Student: What is the target?

Tutor: It is an IS3 family transposase from Gammaproteobacteria, possibly just one domain of it. The binder is an antibody Fv with a heavy and a light chain.

Student: Here are the starting sequences, with residues numbered sequentially along each chain.

Target: HHPDKRCARAQRDDWLKTEIQRVYDENHQVYGVRKVWRQLLREGIRVARCTVARLMAVMGLAGVLRGKKVRTT

Starting binder: VH: EVQLVESGGGLVQPGGSLRLSCAASGYTSTYYDIHWVRQAPGKGLEWIGGIYPKSGTTIFSPKFKGRFTISADTSKNTAYLQMNSLRAEDTAVYYCARDYRHHAFDYWGQGTLVTVSS VL: DIQMTQSPSSLSASVGDRVTITCRASSSVDDNYLHWYQQKPGKAPKLLIYSASTLYSGVPSRFSGSRSGTDFTLTISSLQPEDFATYYCQQAGPDSTFGQGTKVEIK

Structure prediction before any mutation:
């Protein structure tokens, strides 16, 4: 087991969460994973899209999907 | 007009606990992180950690994780630093600071002195 | 963790001199997360430069920041009496660290 690697990943994850939350809130809380990820890259934060997806899921953040707000069936 | 005001500093014995407060005012956004930075007498600056008040998400220097915790009360626009198991080496002026961008700190409080002495 | 080593630790200079302070990172630091502060005795630090080279609002234009490799540089083009202070760099990655400081004394 690799506790040093786990501690460093957890610390980076916490740091990324602050950036993700900021970007989400600055964009009216409607950005999904792709838009948050693209904005982070534009700001010079190098992160995998899957990492952003994982962290947003843990944080309970989701984008607004056009036409998916209420089921029509 | 942005103001950060620290409070709660004082004299405490080793092994004791103390909670510092950082009251923020004068800006229209709740999106700014609040960070804690300390400075021992005659020494340099040392980052402790920060919190995004809206979500409660925290980041910490590994040195302090476990002994110190950071929380916020958004209804009072106040962040807190809880310090436990205090040691003489924790004697310092404690500042809170507003995270402007990329964790650059553009507004700082005046600092509150914590003295840990037996 | 990333250690930031400032040089020199102190210096003395005359009004009008060009002053250069260097902060060397022990490993790669993104420009966006390198910042410079000024601190006068008994006062909280003030932000001078963020993201390596961007001047913070209200800071005089004689202050500038630049990078060469792992060396980040703060320059005061013409030192003024009010620039007597200690200067710190900060790398603001996940384990944020400050340099140890550079004290600038006016002759």
């Amino acid at each position: 087991h690799h506790p040093d690697k786990r501690c460093a990943r957890a610390q980076r994850d916490d740091w990324l969460k602050t950036e993700i939350q900021r970007v989400y809130d600055e964009n009216h809380q409607v950005y999904g994973v792709r838009k948050v990820w693209r904005q982070l890259l534009r700001e010079g934060i190098r992160v995998a899209r899957c990492t952003v997806a994982r962290l947003m899921a843990v944080m309970g953040l989701a984008g607004v999907l056009r036409g998916k707000k209420v089921r029509t069936t | 007009e942005v103001q950060l005001v620290e409070s709660g500093g004082g004299l405490v014995q080793p092994g004791g606990s103390l909670r510092l407060s950082c009251a923020a005012s004068g800006y229209t956004s709740t999106y700014y992180d609040i960070h804690w930075v300390r400075q021992a007498p005659g020494k340099g600056l040392e980052w402790i950690g920060g919190i995004y008040p809206k979500s409660g998400t925290t980041i910490f220097s590994p040195k302090f994780k476990g002994r110190f915790t950071i929380s916020a009360d958004t209804s009072k626009n106040t962040a807190y630093l809880q310090m436990n198991s205090l040691r003489a080496e924790d004697t310092a002026v404690y500042y809170c600071a507003r995270d402007y961008r990329h964790h650059a700190f553009d507004y700082w409080g005046q600092g509150t002195l914590v003295t840990v002495s037996s | 963790d990333i250690q930031m080593t400032q040089s020199p630790s102190s210096l003395s200079a005359s009004v009008g001199d060009r002053v250069t302070i260097t902060c060397r990172a022990s490993s790669s630091v993104d420009d966006n997360y390198l910042h410079w502060y000024q601190q006068k005795p008994g006062k909280a630090p003030k932000l001078l430069i963020y993201s390596a080279s961007t001047l913070y609002s209200g800071v005089p234009s004689r202050f500038s920041g630049s990078r060469s490799g792992t060396d980040f540089t703060l320059t005061i083009s013409s030192l003024q009496p009010e620039d007597f202070a200690t200067y710190y760099c900060q790398q603001a990655g996940p384990d944020s660290t400050f340099g140890q400081g550079t004290k600038v004394e006016i002759k």

Where is the site?

Tutor: It is a mostly helical surface with adjoining loops, drawn from the target's stretches Q11 to Q29 and R42 to I45, plus M59. Every structure here, and every gain, loss or tie, is computed rather than measured. Each step is compared with the parent, the best design so far.

Student: Would swapping the starting design for heavy Y52S/K54R improve our hit?

Tutor: No, it is predicted to be a lateral change. In CDR-H2, an aromatic ring gives way to a small hydroxyl side chain, and one positive residue replaces another. Neither design settles into a reliable pose, so there are no contacts to interpret. The parent stays.

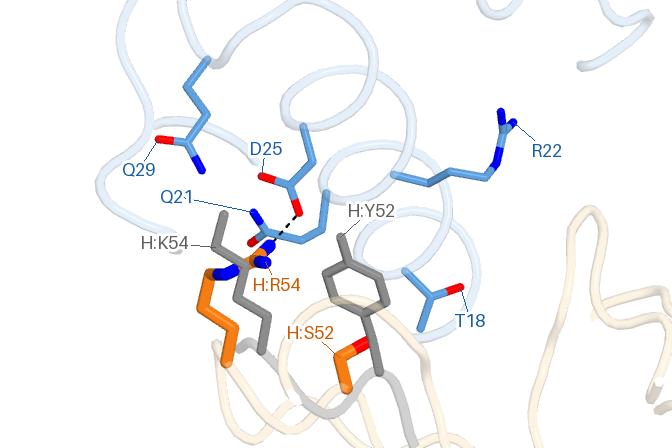
Heavy Y52S/K54R near target T18, Q21, R22 and D25, with old side chains gray, new ones orange and target residues blue. Each close-up shows one of several predicted models, with close polar atoms joined by dashes; a bond that most other predictions lack is treated as absent in the text.

Student: Does light P94I reduce affinity for the target?

Tutor: Yes, predicted affinity decreases. Isoleucine removes proline's backbone constraint in CDR-L3, which might loosen the loop. The placement is uncertain both before and after, so contacts cannot explain the loss. We keep P94.

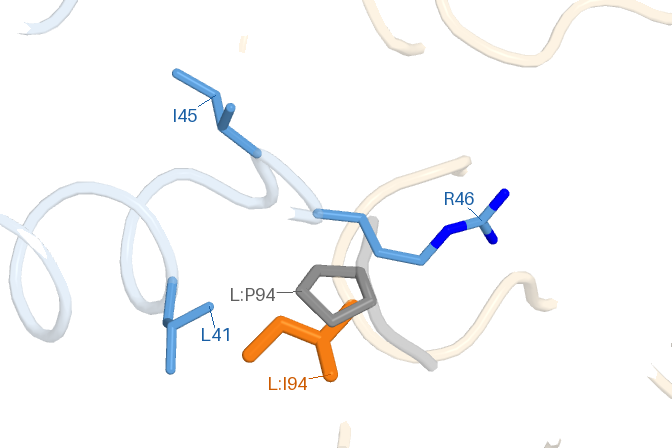
Light P94I with target L41, I45 and R46, the old binder laid onto the new pose.

Student: Summarise the binding consequence of heavy Y31P.

Tutor: Enhanced binding is predicted, and the complex now has a well-defined pose. Yet P31, in CDR-H1, makes no lasting contact with the target. The benefit is presumably indirect, from stiffening the loop or removing an awkward tyrosine. This becomes the parent.

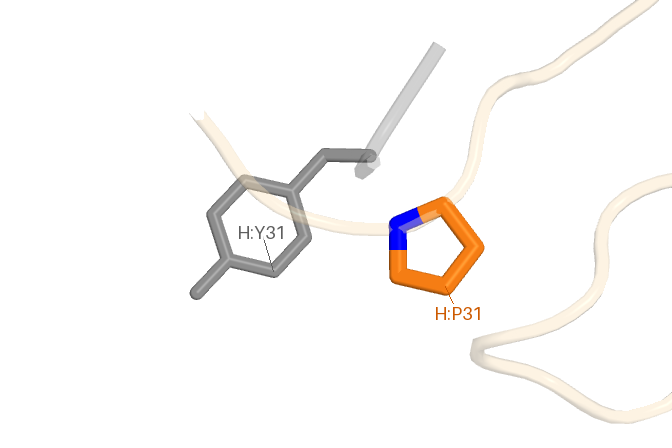
Heavy Y31P, the old binder laid onto the new pose, with no target residue close enough to draw.

Student: Would light G93L be an improvement on that parent?

Tutor: No, the prediction is a large setback. G93 in CDR-L3 grazes target W15, and with leucine the binder has no dependable placement. Glycine takes little room and allows unusual backbone angles, and either property may matter beside that bulky ring. G93 stays.

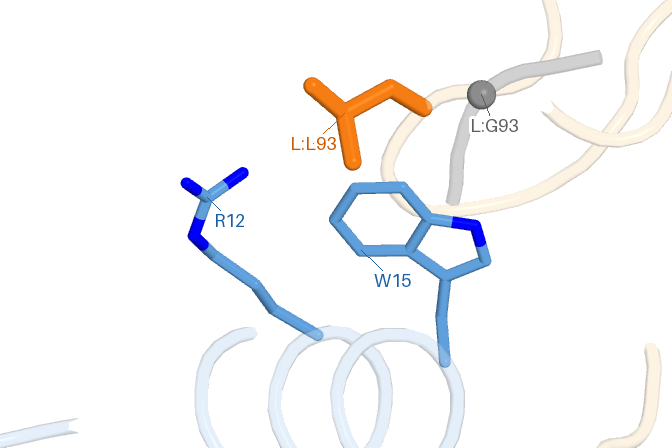
Light G93L with target R12 and W15.

Student: Does light A92R, next door, weaken binding?

Tutor: Yes, modelled affinity falls. A92 hydrogen-bonds to target W15 through its backbone, and with arginine the pose becomes uncertain. Arginine has the same backbone groups, so I suspect its long side chain disturbs how the loop sits. We keep alanine.

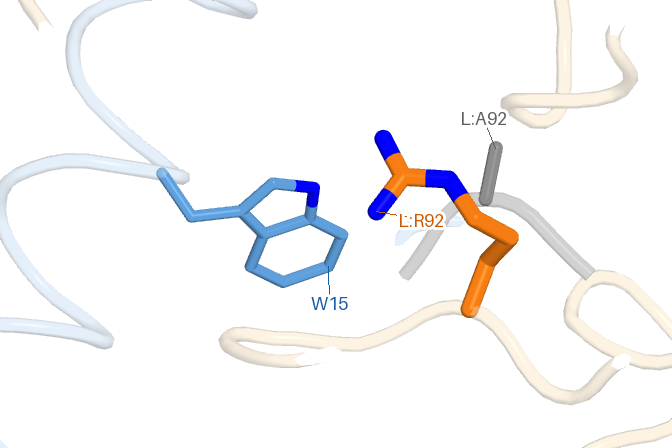
Light A92R with target W15.

Student: How would you summarise heavy I59F with light P94T?

Tutor: Reduced binding, by prediction. In the parent, heavy I59 in CDR-H2 rests against target D14 and W15. Light P94 lies against R12 and W15 and makes a backbone hydrogen bond to Q11. The variant loses its clear pose. Both mutations alter the surroundings of W15, so we cannot blame either alone, and neither is kept.

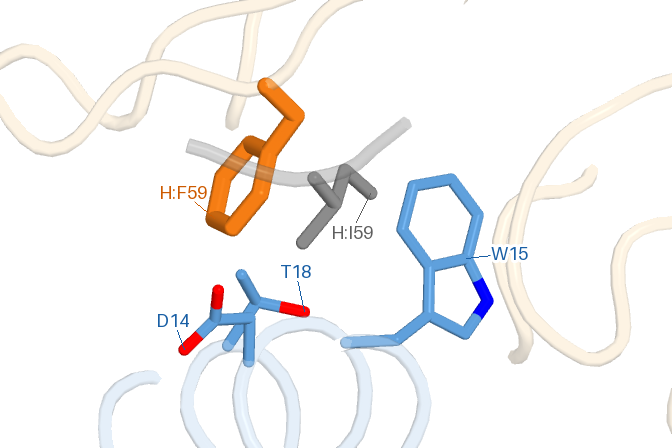
Heavy I59F with target D14, W15 and T18.

Student: Would trading the parent for heavy Y52D with light D30S improve things?

Tutor: No, it comes out as a lateral move in the predictions. Heavy Y52 leans on target T18, while aspartate touches both T18 and Q21. In CDR-L1, light D30 sits against target G44, which serine only brushes. Both mutations could be neutral, or their effects could cancel. The parent is unchanged.

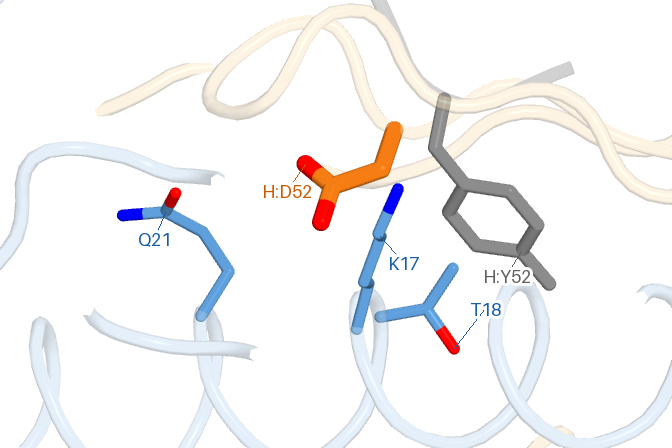
Heavy Y52D with target K17, T18 and Q21.

Student: Does light A92Q lower affinity?

Tutor: Yes, affinity is expected to drop. The parent's backbone hydrogen bond to target W15 can no longer be placed, because the whole pose is in doubt. Glutamine is neutral and fares poorly like arginine, which suggests size matters more than charge here. A92 stays.

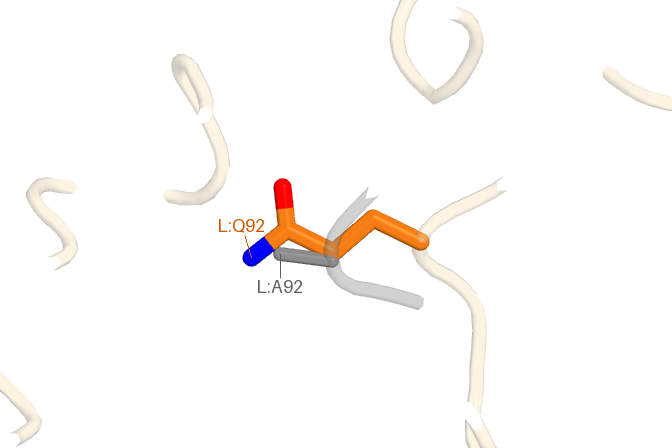
Light A92Q, with no target residue close enough to draw.

Student: Sum up the effect of light D30S/P94S.

Tutor: Computed binding is essentially unaltered. S30 makes only glancing contact with target E43 and G44. S94 gives up proline's contacts with Q11 and R12 and just skims W15. So a pose can survive without proline there, though the serine at 30 may be offsetting a cost. We keep the parent.

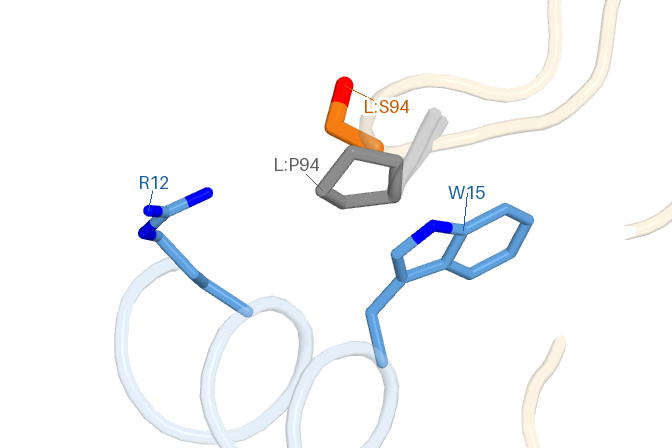
Light P94S with target R12 and W15.

Student: Would light N32Y give us a better hit?

Tutor: Yes, an improvement is predicted. N32 in CDR-L1 hardly reaches target E43, whereas tyrosine lies firmly against it. A broad ring can cover the carbon stem of a glutamate while leaving its charged tip exposed, which may explain the gain. This is the new parent.

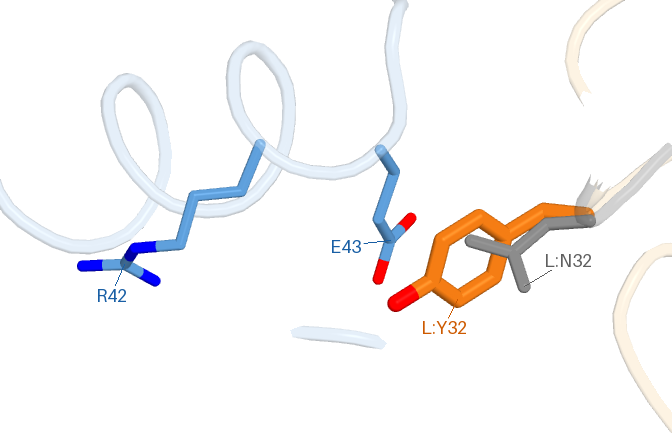
Light N32Y with target R42 and E43.

Student: Does heavy K54R/S55P cost affinity?

Tutor: No, predicted affinity increases. In CDR-H2, R54 retains lysine's salt bridge to target D25 and its contact with Q21, though it nestles less against D25. S55 touched only Q21, while P55 meets K17, Q21 and M59. Elsewhere, light G93 gains a backbone hydrogen bond to W15, and heavy H103 stops resting against E19.

Proline's nonpolar ring plausibly suits methionine and the carbon stems of lysine and glutamine. Still, neither mutation is isolated, so the credit belongs to the pair, and both carry forward.

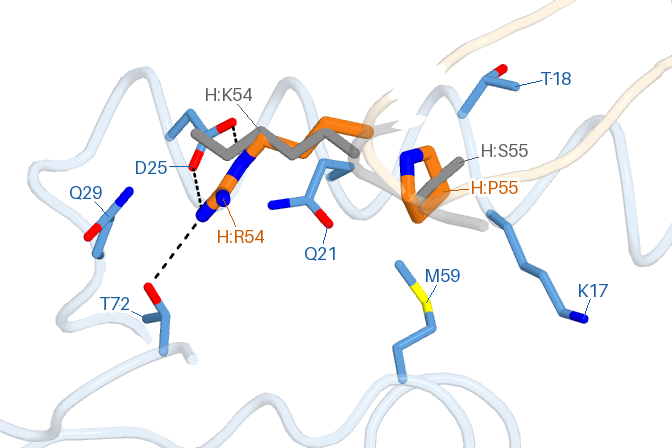
Heavy K54R/S55P with target K17, Q21, D25 and M59.

Student: What is the binding consequence of light G93E?

Tutor: Sharply reduced binding is predicted. The parent has that backbone hydrogen bond from G93 to target W15, and the variant has no trustworthy pose. Greasy leucine and charged glutamate both do badly, so the likely requirement is glycine's smallness or flexibility. G93 remains.

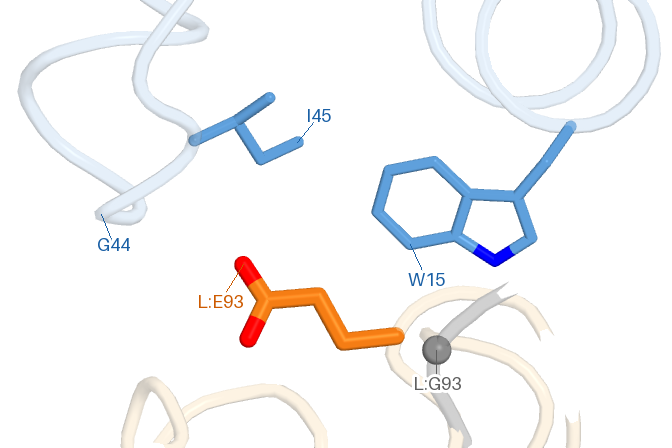
Light G93E with target W15, G44 and I45, the variant laid onto the earlier design's pose.

Student: Would swapping the parent for heavy I59Y be an improvement?

Tutor: No, it is modelled as a major setback. Tyrosine keeps isoleucine's contacts with target D14 and W15 and adds T18. However, heavy P55 loses K17 and Q21, and heavy T57 loses a hydrogen bond to D14. The larger ring may pry CDR-H2 away from the helix, which would also fit the earlier phenylalanine variant. We keep I59.

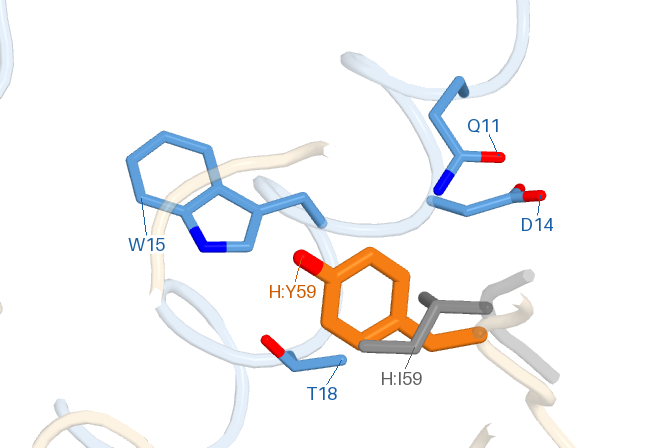
Heavy I59Y with target Q11, D14, W15 and T18.

Student: Does heavy R54H reduce affinity?

Tutor: Yes, computed affinity falls steeply. Histidine still touches target Q21 and hydrogen-bonds to Q21 and D25, but the salt bridge is gone. So are the heavy P55 contact with K17 and the T57 bond to D14.

Some changes look helpful: heavy H103 gains contacts with W15 and E19, light P94 rests against Q11, and heavy R101 no longer crowds the like-charged R22. Apparently these cannot make up for losing a long, positive side chain at D25, since histidine is shorter and mostly neutral. R54 stays.

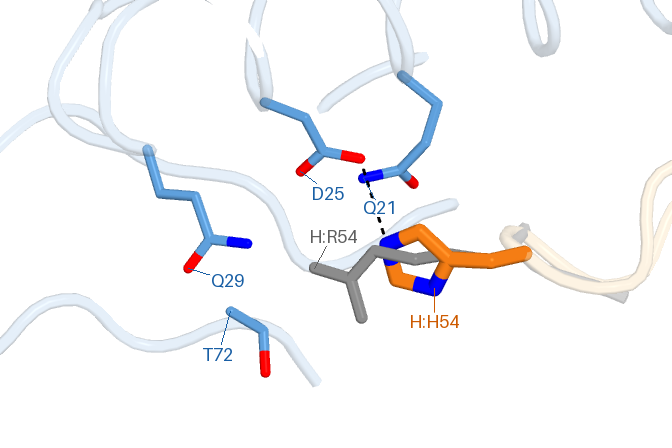
Heavy R54H with target Q21, D25, Q29 and T72.

Student: Summarise light D30S on its own.

Tutor: Greatly enhanced binding is predicted. Serine keeps the contact with target G44 and adds a hydrogen bond to the backbone of E43. In CDR-H3, heavy H102 now settles against R22 and E43 and hydrogen-bonds to E43. Removing a negative charge near that glutamate may let the loops close in.

The earlier pairs containing D30S were ties, but they had a second mutation and a parent without N32Y or K54R/S55P. Either difference could explain the contrast. This becomes the parent.

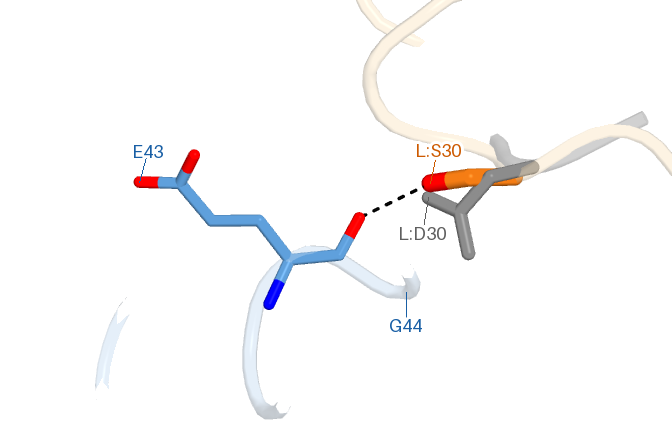
Light D30S with target E43 and G44.

Student: Would heavy D33P improve on that?

Tutor: No, the predictions make it a lateral change. Neither aspartate nor proline at this CDR-H1 position holds a contact with the target, and the added rigidity brings no evident benefit. The parent stays.

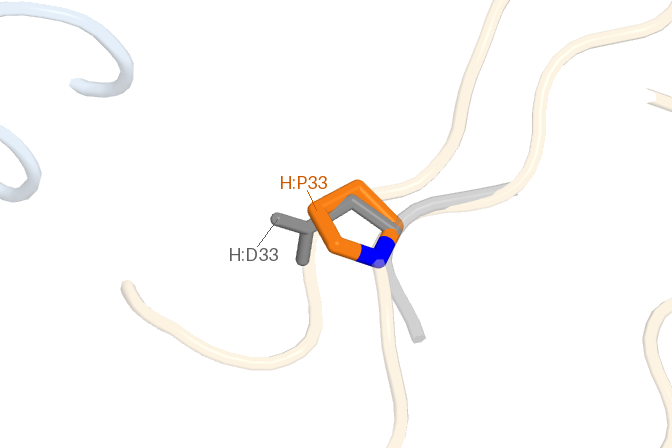
Heavy D33P, with no target residue close enough to draw.

Student: Which design is best overall?

Tutor: The one with heavy Y31P/K54R/S55P and light D30S/N32Y. It is predicted to bind far better than the start, with a confidently modelled interface.

Final binder: VH: EVQLVESGGGLVQPGGSLRLSCAASGYTSTPYDIHWVRQAPGKGLEWIGGIYPRPGTTIFSPKFKGRFTISADTSKNTAYLQMNSLRAEDTAVYYCARDYRHHAFDYWGQGTLVTVSS VL: DIQMTQSPSSLSASVGDRVTITCRASSSVSDYYLHWYQQKPGKAPKLLIYSASTLYSGVPSRFSGSRSGTDFTLTISSLQPEDFATYYCQQAGPDSTFGQGTKVEIK

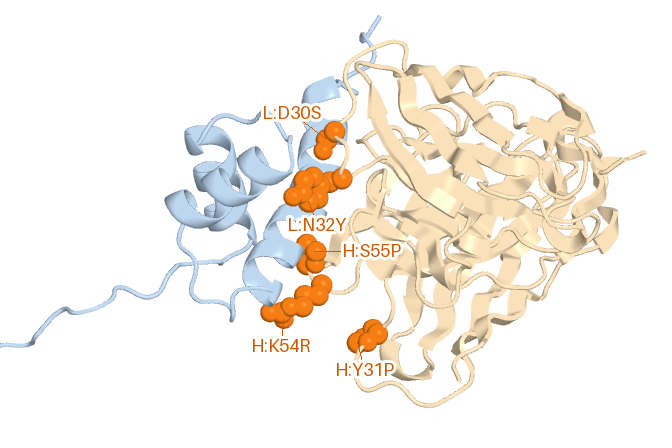
The whole final complex, with the target pale blue, the binder pale orange and side chains that differ from the start as orange spheres.

Student: So what does this target want from a binder?

Tutor: The predictions favor a close fit around target W15. Light A92 and G93 hydrogen-bond to it through their backbones, while light Y33 and P94 and heavy I59 and H103 surround it. They favor alanine at light 92, glycine at light 93 and isoleucine over an aromatic at heavy 59. Proline is the safest choice at light 94.

Along the helix, they favor a long, positive side chain at heavy 54 for target D25, paired with proline at heavy 55 against K17, Q21 and M59. Heavy R101 forms a salt bridge with E26, light Y33 hydrogen-bonds to E19 and R22, and heavy H102 links R22 and E43, though none of those three is varied here.

At target E43 and G44, they favor a small, neutral hydrogen-bonding residue at light 30 and an aromatic ring at light 32. Proline at heavy 31 seems to help without touching the target.

They argue against extra bulk near W15, an acidic side chain beside E43, and trading the D25 salt bridge for hydrogen bonds.